The target was the sigma 54 modulation protein / S30EA ribosomal protein from Rhodobacterales.

Target sequence: MQIQVNTDNFIHGDERVIEVAKAAVLNDLGHMDERLTRIEVHLKDQNAEKHGPDHILCTIEARPRGMDPMSAHHGAADIQAALKGSAKKLRTRLSSVFEKASAHR

Starting nanobody, numbered sequentially along its chain: QLQLVESGGGLVQAGGSMRLSCAASGSISNKDMGWHRQAPGKQRELVAAILKLGTVYDDSVKGRFTISRDNTKNTVYLQMNSLKVEDTAVYYCARISFPGGYLRFYWGQGTQVTVSS

Here is the predicted structure of the unmutated complex.
């Protein structure tokens, strides 16, 4: 499984942010490692456009073997919460799709 | 290369406890470390990890398993309490690495844990 982390110009994409992203992916998607080829994490600070408290948007896209890519997103006040929310939503979606695929053969 | 040797596995009755050890051939300070397990006919899955930012546990072991480390002994531990038959697997110690954005695991040889009812 390949993991790529991308940030916009308003989020400093240093080692700290990359480690938080890898931890969130491992926590919710690590058990699917053999079924996924690629994980892309995108972090965006929305403060330039909005004044809301949930200004960090995380989008995670996963590419399952032999299937179309799927993604989930989550907005939060900080980077860790946005990552955790997005990874959890993506786990739920992938689990549902994988379960349906097994039931249909 | 960092070598990992697991020990402490064996046969245990359901409800019992067991502690696994993973001795590393060099320093594990500043390294992400973890335990995975593989039951017969199943994929290897994450059990627990110690990362720079904290610990991670699979939902099936939360509250029962504890990962810890002793950097002076270059050793990682997995304390397993309230063991269930479903915990039966080969347990692997791992160094977890992200070189160039690629998730990589460097495995030990594994230790068998068998939980009998």
């Amino acid at each position: 499984m390949q993991i790529q982390v991308n940030t916009d110009n308003f989020i400093h994409g240093d080692e700290r942010v990359i480690e938080v992203a890898k931890a969130a992916v491992l926590n919710d998607l690590g058990h699917m490692d053999e079924r996924l080829t690629r994980i892309e994490v995108h972090l965006k600070d929305q403060n330039a456009e909005k004044h809301g408290p949930d200004h960090i948007l995380c989008t995670i896209e996963a590419r399952p073997r032999g299937m179309d890519p799927m993604s989930a997103h989550h907005g939060a006040a900080d980077i860790q919460a946005a990552l955790k929310g997005s990874a959890k939503k993506l786990r739920t979606r992938l689990s549902s799709v994988f379960e349906k695929a097994s039931a249909h053969r | 290369q960092l070598q990992l040797v697991e020990s402490g596995g064996g046969l245990v009755q359901a409800g019992g406890s067991m502690r696994l050890s993973c001795a590393a051939s060099g320093s594990i300070s500043n390294k992400d470390m973890g335990w995975h397990r593989q039951a017969p006919g199943k994929q290897r899955e994450l059990v627990a990890a110690i990362l720079k930012l904290g610990t991670v546990y699979d939902d099936s072991v939360k509250g029962r398993f504890t990962i810890s480390r002793d950097n002076t002994k270059n050793t990682v531990y997995l304390q397993m309490n309230s063991l269930k038959v479903e915990d039966t697997a080969v347990y692997y110690c791992a160094r977890i690495s992200f070189p160039g954005g690629y998730l990589r695991f460097y495995w030990g040889q594994g230790t068998q844990v068998t939980v009998s009812s």

Every statement about binding, like every structure, came from computation rather than measurement.

## Mutant 1: L103Y

The first mutation replaced a leucine in the binder's CDR3 with a larger, more polar tyrosine. The starting design could not be placed reliably on the target, so the leucine had no identifiable partners. The mutant was predicted to bind more weakly and was dropped. Its position was also uncertain, leaving the loss unexplained.

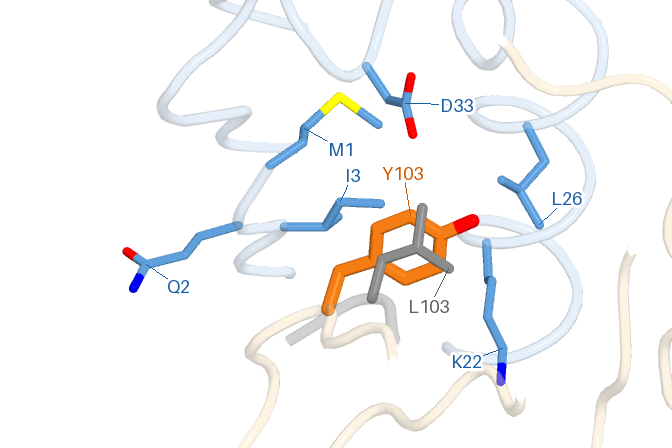
L103Y with target M1, I3 and L26, showing the old side chain in gray, the new one in orange and target residues in blue. Throughout, dashed lines are the polar contacts of just the one model drawn; the text goes by what most predictions agree on, which may be fewer bonds.

## Mutant 2: F105T

F105T exchanged an aromatic ring in CDR3, its contacts unknown, for a small polar side chain. The predicted effect was negative, and phenylalanine stayed. Lost hydrophobic surface may have mattered, but there was no dependable complex to confirm this.

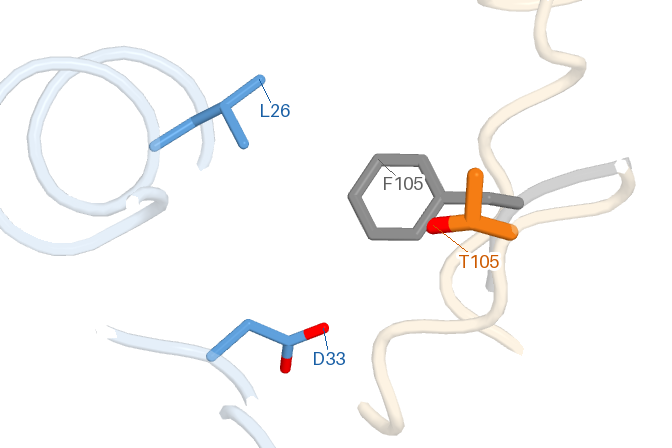
F105T with target L26 and D33.

## Mutant 3: Y102L

Y102, another CDR3 residue without assignable partners, became leucine. Predicted binding was essentially unchanged, and the mutation was not kept. Removing the ring and its hydroxyl left the binding mode unresolved.

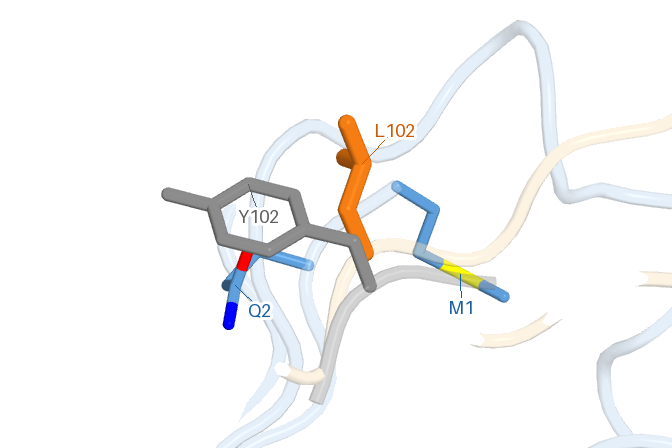
Y102L with target M1 and Q2.

## Mutant 4: V56T

In CDR2, V56T replaced a methyl group with a hydroxyl while preserving the branched shape. What the valine touched was unknown. This mutant was predicted to bind more weakly, so the starting sequence remained the working design. No trustworthy arrangement emerged to show why polarity was unwelcome.

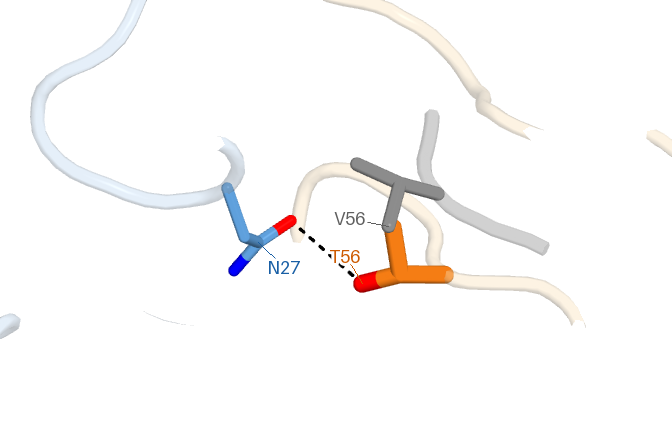
V56T with target N27.

## Mutant 5: D32E and Y102I

D32E lengthened an acidic side chain in CDR1, while Y102I put a branched aliphatic residue in CDR3. Neither original residue had established contacts. The double mutant was predicted to bind more tightly and became the working design.

A defined complex now appeared. Binder E32 formed a salt bridge with target K22, although it also lay near the like charge of target E19, and binder I102 rested against target Q2. Glutamate's longer reach may have helped, as may isoleucine's preference for an extended backbone, but their contributions could not be separated.

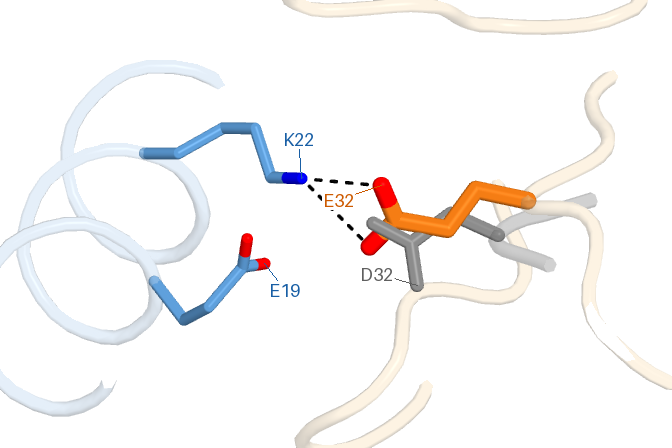
D32E with target E19 and K22.

## Mutant 6: V56L and L103F

This pair enlarged hydrophobic residues in CDR2 and CDR3. Binder V56 had touched target N27, while binder L103 had nestled against target M1, I3 and L26 and shared a backbone hydrogen bond with M1. The predicted effect was negative, and both mutations were discarded. The binder no longer had a clear placement. Either larger side chain might have crowded the interface.

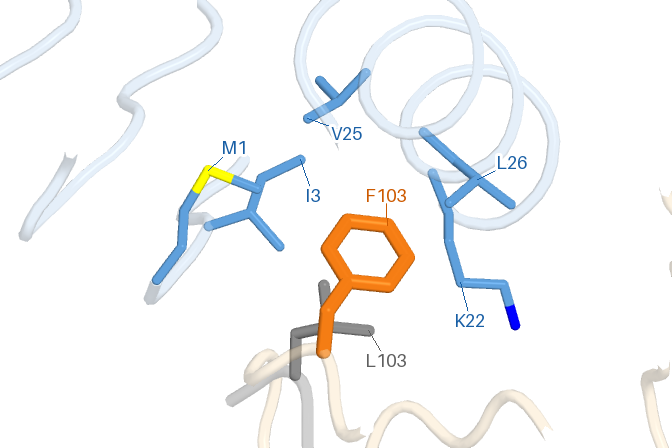
L103F with target M1, I3, K22, V25 and L26.

## Mutant 7: L103Y

L103Y was now made in a working design whose leucine contacted target M1, I3 and L26. The mutant was predicted to bind much more weakly and was rejected. No reliable complex remained. Tyrosine had also been unfavorable in the starting design, suggesting that a long, rigid side chain with a polar tip fitted this hydrophobic patch poorly.

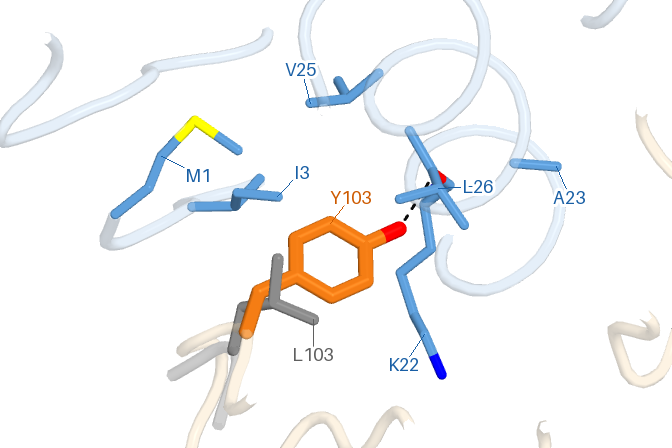
L103Y with target M1, I3, K22, A23, V25 and L26.

## Mutant 8: G101S and L103I

Within CDR3, G101S added a small side chain and L103I moved a branch closer to the backbone. The original residues had made main-chain hydrogen bonds with target I3 and M1, respectively. The predicted effect was strongly negative, so neither mutation was retained. The mutant's orientation became uncertain. Losing glycine's flexibility or leucine's shape could have disturbed the pairing with the target's N-terminal strand.

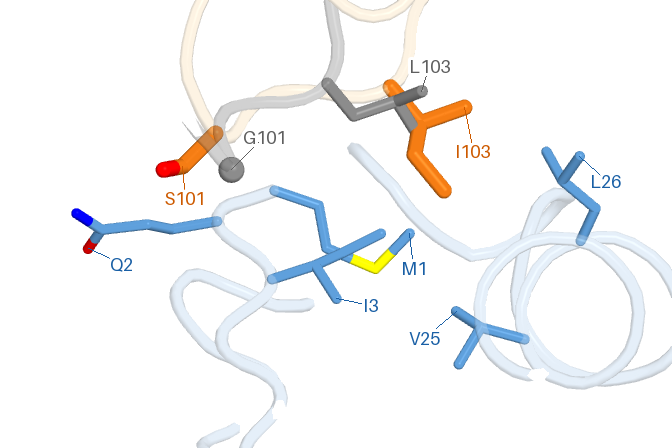
G101S and L103I with target M1, Q2, I3, V25 and L26.

## Mutant 9: G54I

G54I introduced a hydrophobic side chain at a CDR2 position that had made no consistent target contact. Predicted to bind much more tightly, this mutant became the working design.

The isoleucine packed against E19 and V20 in a target helix, probably covering surface that glycine had left exposed. Other contacts shifted too. Binder Q43 gained a hydrogen bond to target H31, binder L46 met target N27, and binder K52 gained a backbone hydrogen bond to target E19. Binder L51 and L53 lost their packing on target L26 and V20, respectively. The salt bridge from binder E32 to target K22 also disappeared, so it was apparently dispensable in this arrangement.

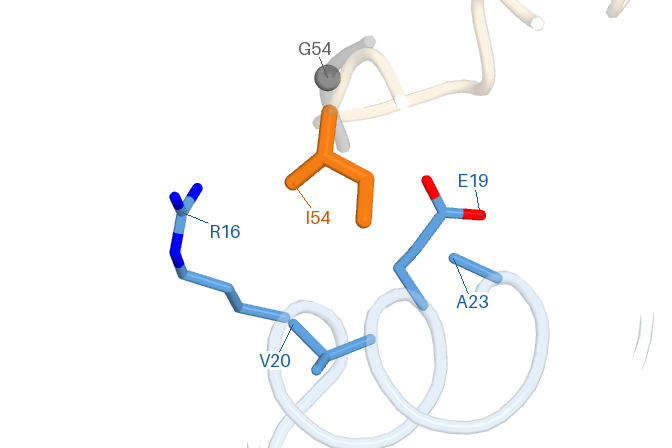
G54I with target R16, E19, V20 and A23, the old binder superimposed on the new pose.

## Mutant 10: F105Y

F105Y added a hydroxyl to the CDR3 ring that lay against target L26. The predicted effect was neutral, and the working design kept phenylalanine. Tyrosine preserved the same contact, suggesting that the ring did the packing and that this complex had room for the hydroxyl.

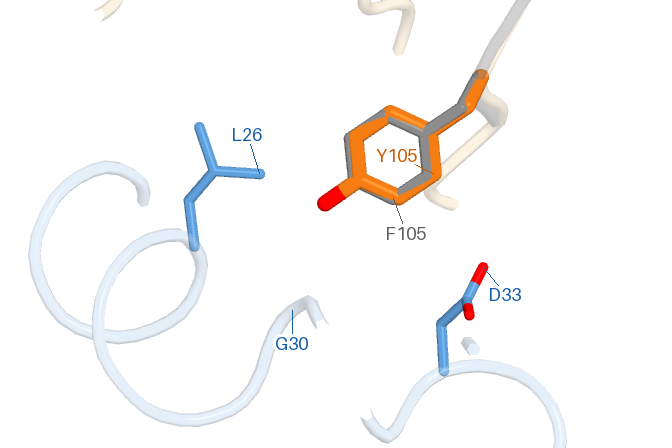
F105Y with target L26, G30 and D33.

## Mutant 11: L53P

Proline replaced L53 in CDR2, which had packed against target E15, R16 and E19 and made a backbone hydrogen bond to E19. The mutant was predicted to bind far more weakly and was set aside. It could not be positioned with confidence. Proline lacks an amide hydrogen and restricts the backbone, so it plausibly disrupted hydrogen bonding and loop shape as well as packing.

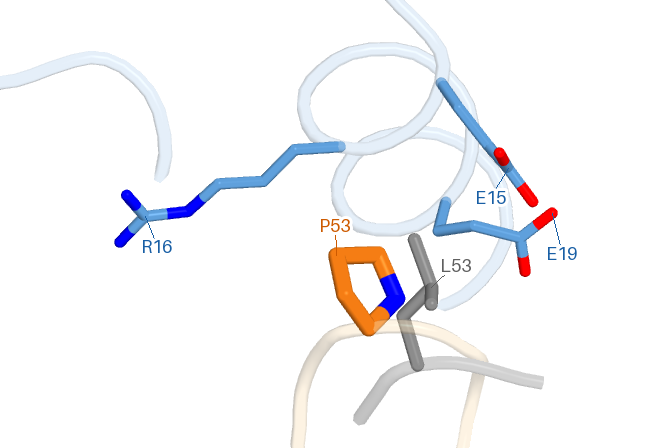
L53P with target E15, R16 and E19.

## Mutant 12: G100E

G100E placed an acidic side chain on a CDR3 glycine that had a backbone hydrogen bond to target Q2. Predicted binding hardly moved, and glycine was retained. The glutamate only grazed Q2, suggesting that it pointed mostly into solvent and that the hydrogen bond had contributed little.

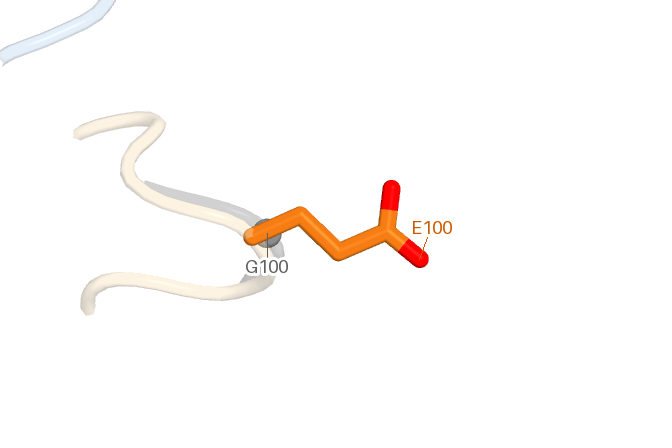
G100E, with no target residue near enough to be drawn.

## Mutant 13: F98I

F98I removed a CDR3 ring that had spanned I3 in the target's strand and K22 in its helix. The predicted effect was large and negative, and F98 stayed. Isoleucine still reached K22 but no longer packed against I3. It was probably too short to bridge the two structural elements.

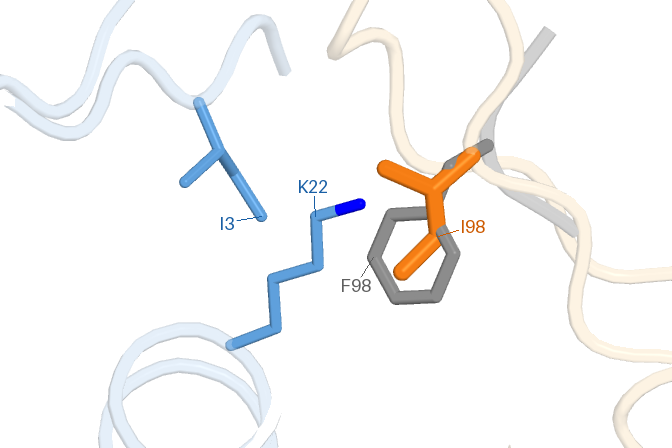
F98I with target I3 and K22.

## Mutant 14: I54N

I54N substituted a polar amide for the CDR2 side chain covering target E19 and V20. This mutant was predicted to bind much more weakly and was not carried forward. Asparagine kept the E19 contact but lost V20, and new packing between binder L51 and target E19 did not compensate. With both glycine and asparagine faring poorly, hydrophobic cover for V20 seemed the likely source of isoleucine's advantage.

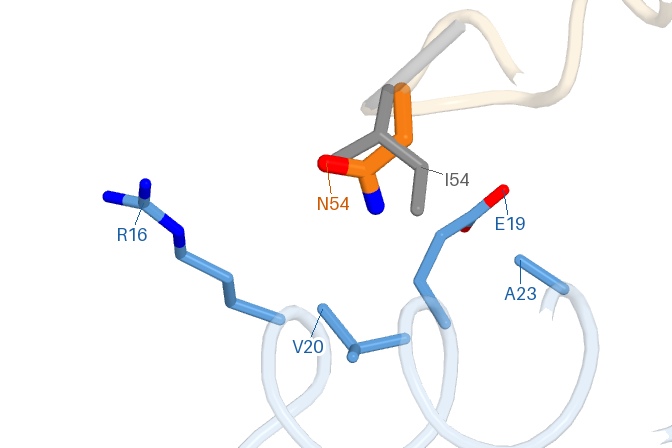
I54N with target R16, E19, V20 and A23.

## Mutant 15: L51F

L51F put an aromatic ring in place of a CDR2 leucine that had packed only against target A23. The predicted effect was positive, and the mutation joined the working design.

Phenylalanine stretched across target E19, K22, A23 and L26, on successive turns of the helix. Its broad face probably filled space that leucine could not, using the aliphatic portions of the charged residues as packing surface. Binder I54 gained a backbone hydrogen bond to target E19 and binder L103 regained packing with target M1, while the bond from binder Q43 to target H31 was lost.

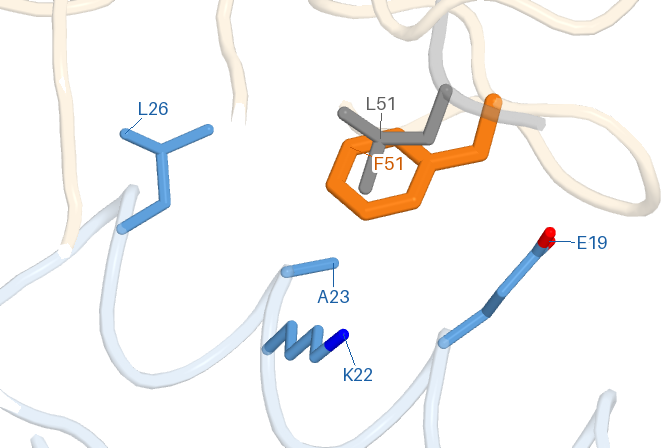
L51F with target E19, K22, A23 and L26.

## Mutant 16: G100N

Asparagine replaced G100 in CDR3, which by now only brushed target Q2. There was no appreciable change in predicted binding, and the mutation was not adopted. Asparagine was similarly peripheral, and binder K52 lost its packing against target E15 without evident cost. As with glutamate, the side chain seemed to find little to engage.

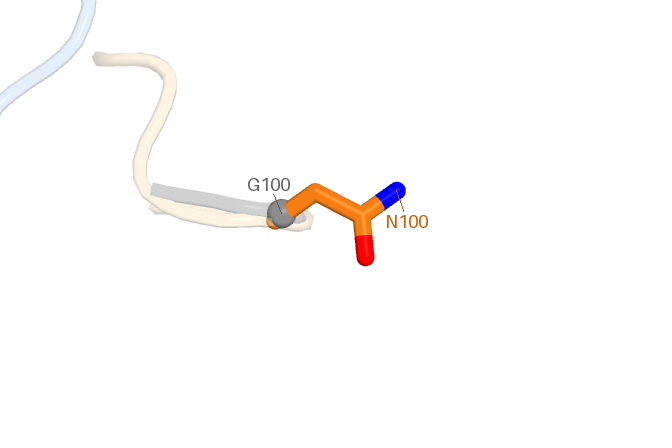
G100N, with no target residue within drawing range.

## Mutant 17: F105Y

F105Y was repeated in the working design carrying F51, where the CDR3 phenylalanine still touched target L26. The mutant was predicted to bind far more weakly and was discarded. It had no well-defined binding mode.

The same mutation had been neutral before L51F. Since binder F51 and F105 both contacted target L26, closer packing may have left less room for a hydroxyl, although the contacts did not establish this.

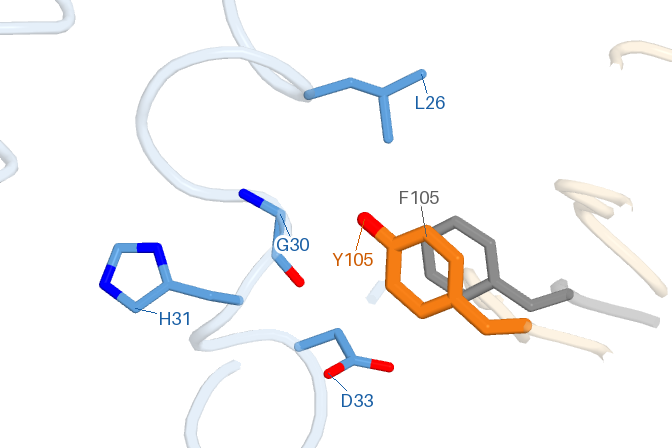
F105Y with target L26, G30, H31 and D33.

## Mutant 18: I102V

I102V trimmed a carbon from the CDR3 residue resting on target Q2. The predicted effect was negligible, and isoleucine remained. Valine maintained the contact, and binder G100 recovered a backbone hydrogen bond to Q2. The smaller branched side chain apparently sufficed.

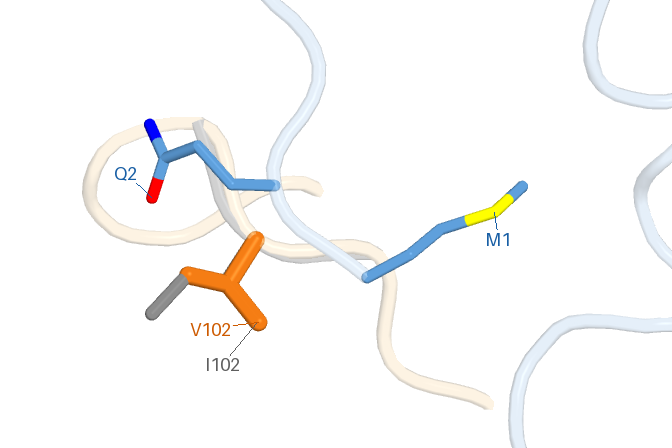
I102V with target M1 and Q2.

## Mutant 19: F51D

F51D exchanged the CDR2 ring lying across target E19, K22, A23 and L26 for a short carboxylate. The predicted effect was strongly negative, and phenylalanine was kept. No dependable complex was obtained. Aspartate probably sacrificed hydrophobic packing while bringing a negative charge near target E19.

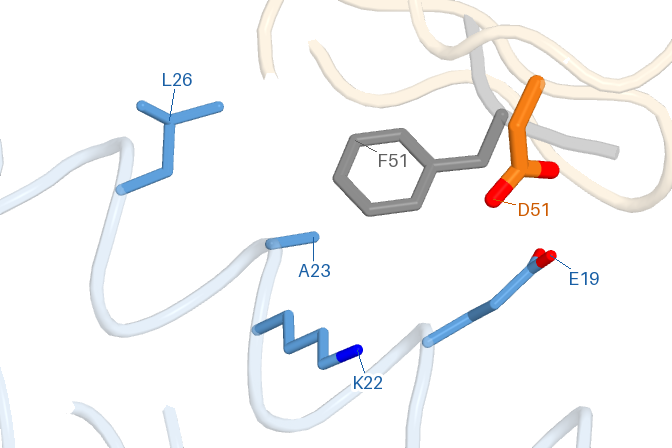
F51D with target E19, K22, A23 and L26, the mutant superimposed on the earlier design's pose.

## What the predictions favored

The best design carried D32E, L51F, G54I and Y102I. It was predicted to bind much more tightly than the starting nanobody, through a confidently modelled interface.

Final sequence: QLQLVESGGGLVQAGGSMRLSCAASGSISNKEMGWHRQAPGKQRELVAAIFKLITVYDDSVKGRFTISRDNTKNTVYLQMNSLKVEDTAVYYCARISFPGGILRFYWGQGTQVTVSS

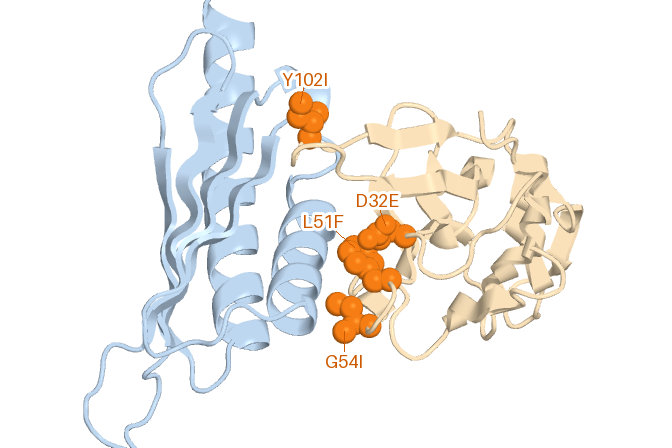
The final complex, with the target in pale blue, the binder in pale orange and side chains that differ from the start as orange spheres.

The predictions favored a binder that engaged both the target helix running from E15 to N27 and the neighboring N-terminal strand. On the helix, CDR2 did best with a broad aromatic residue at 51, leucine at 53 and a branched hydrophobic residue at 54, supported by backbone hydrogen bonds to target E19. Salt bridges joined binder K52 to target E15, binder E45 to target R91, and binder D59 to target K84 and K88, though none was tested by mutation.

Along the strand, the favored CDR3 paired its backbone with the target through G101 and L103. It kept F98 to bridge target I3 and K22, and L103 and F105 to cover target L26. Binder position 102 accepted isoleucine or valine, and position 100 tolerated glutamate or asparagine without benefit.

The predictions argued against aspartate at binder position 51, proline at 53, glycine or asparagine at 54, isoleucine at 98 and tyrosine at 103. No mutant that altered V56 or L103 improved predicted binding. Phenylalanine was the safest choice at 105, where a hydroxyl tolerated with L51 became costly with F51.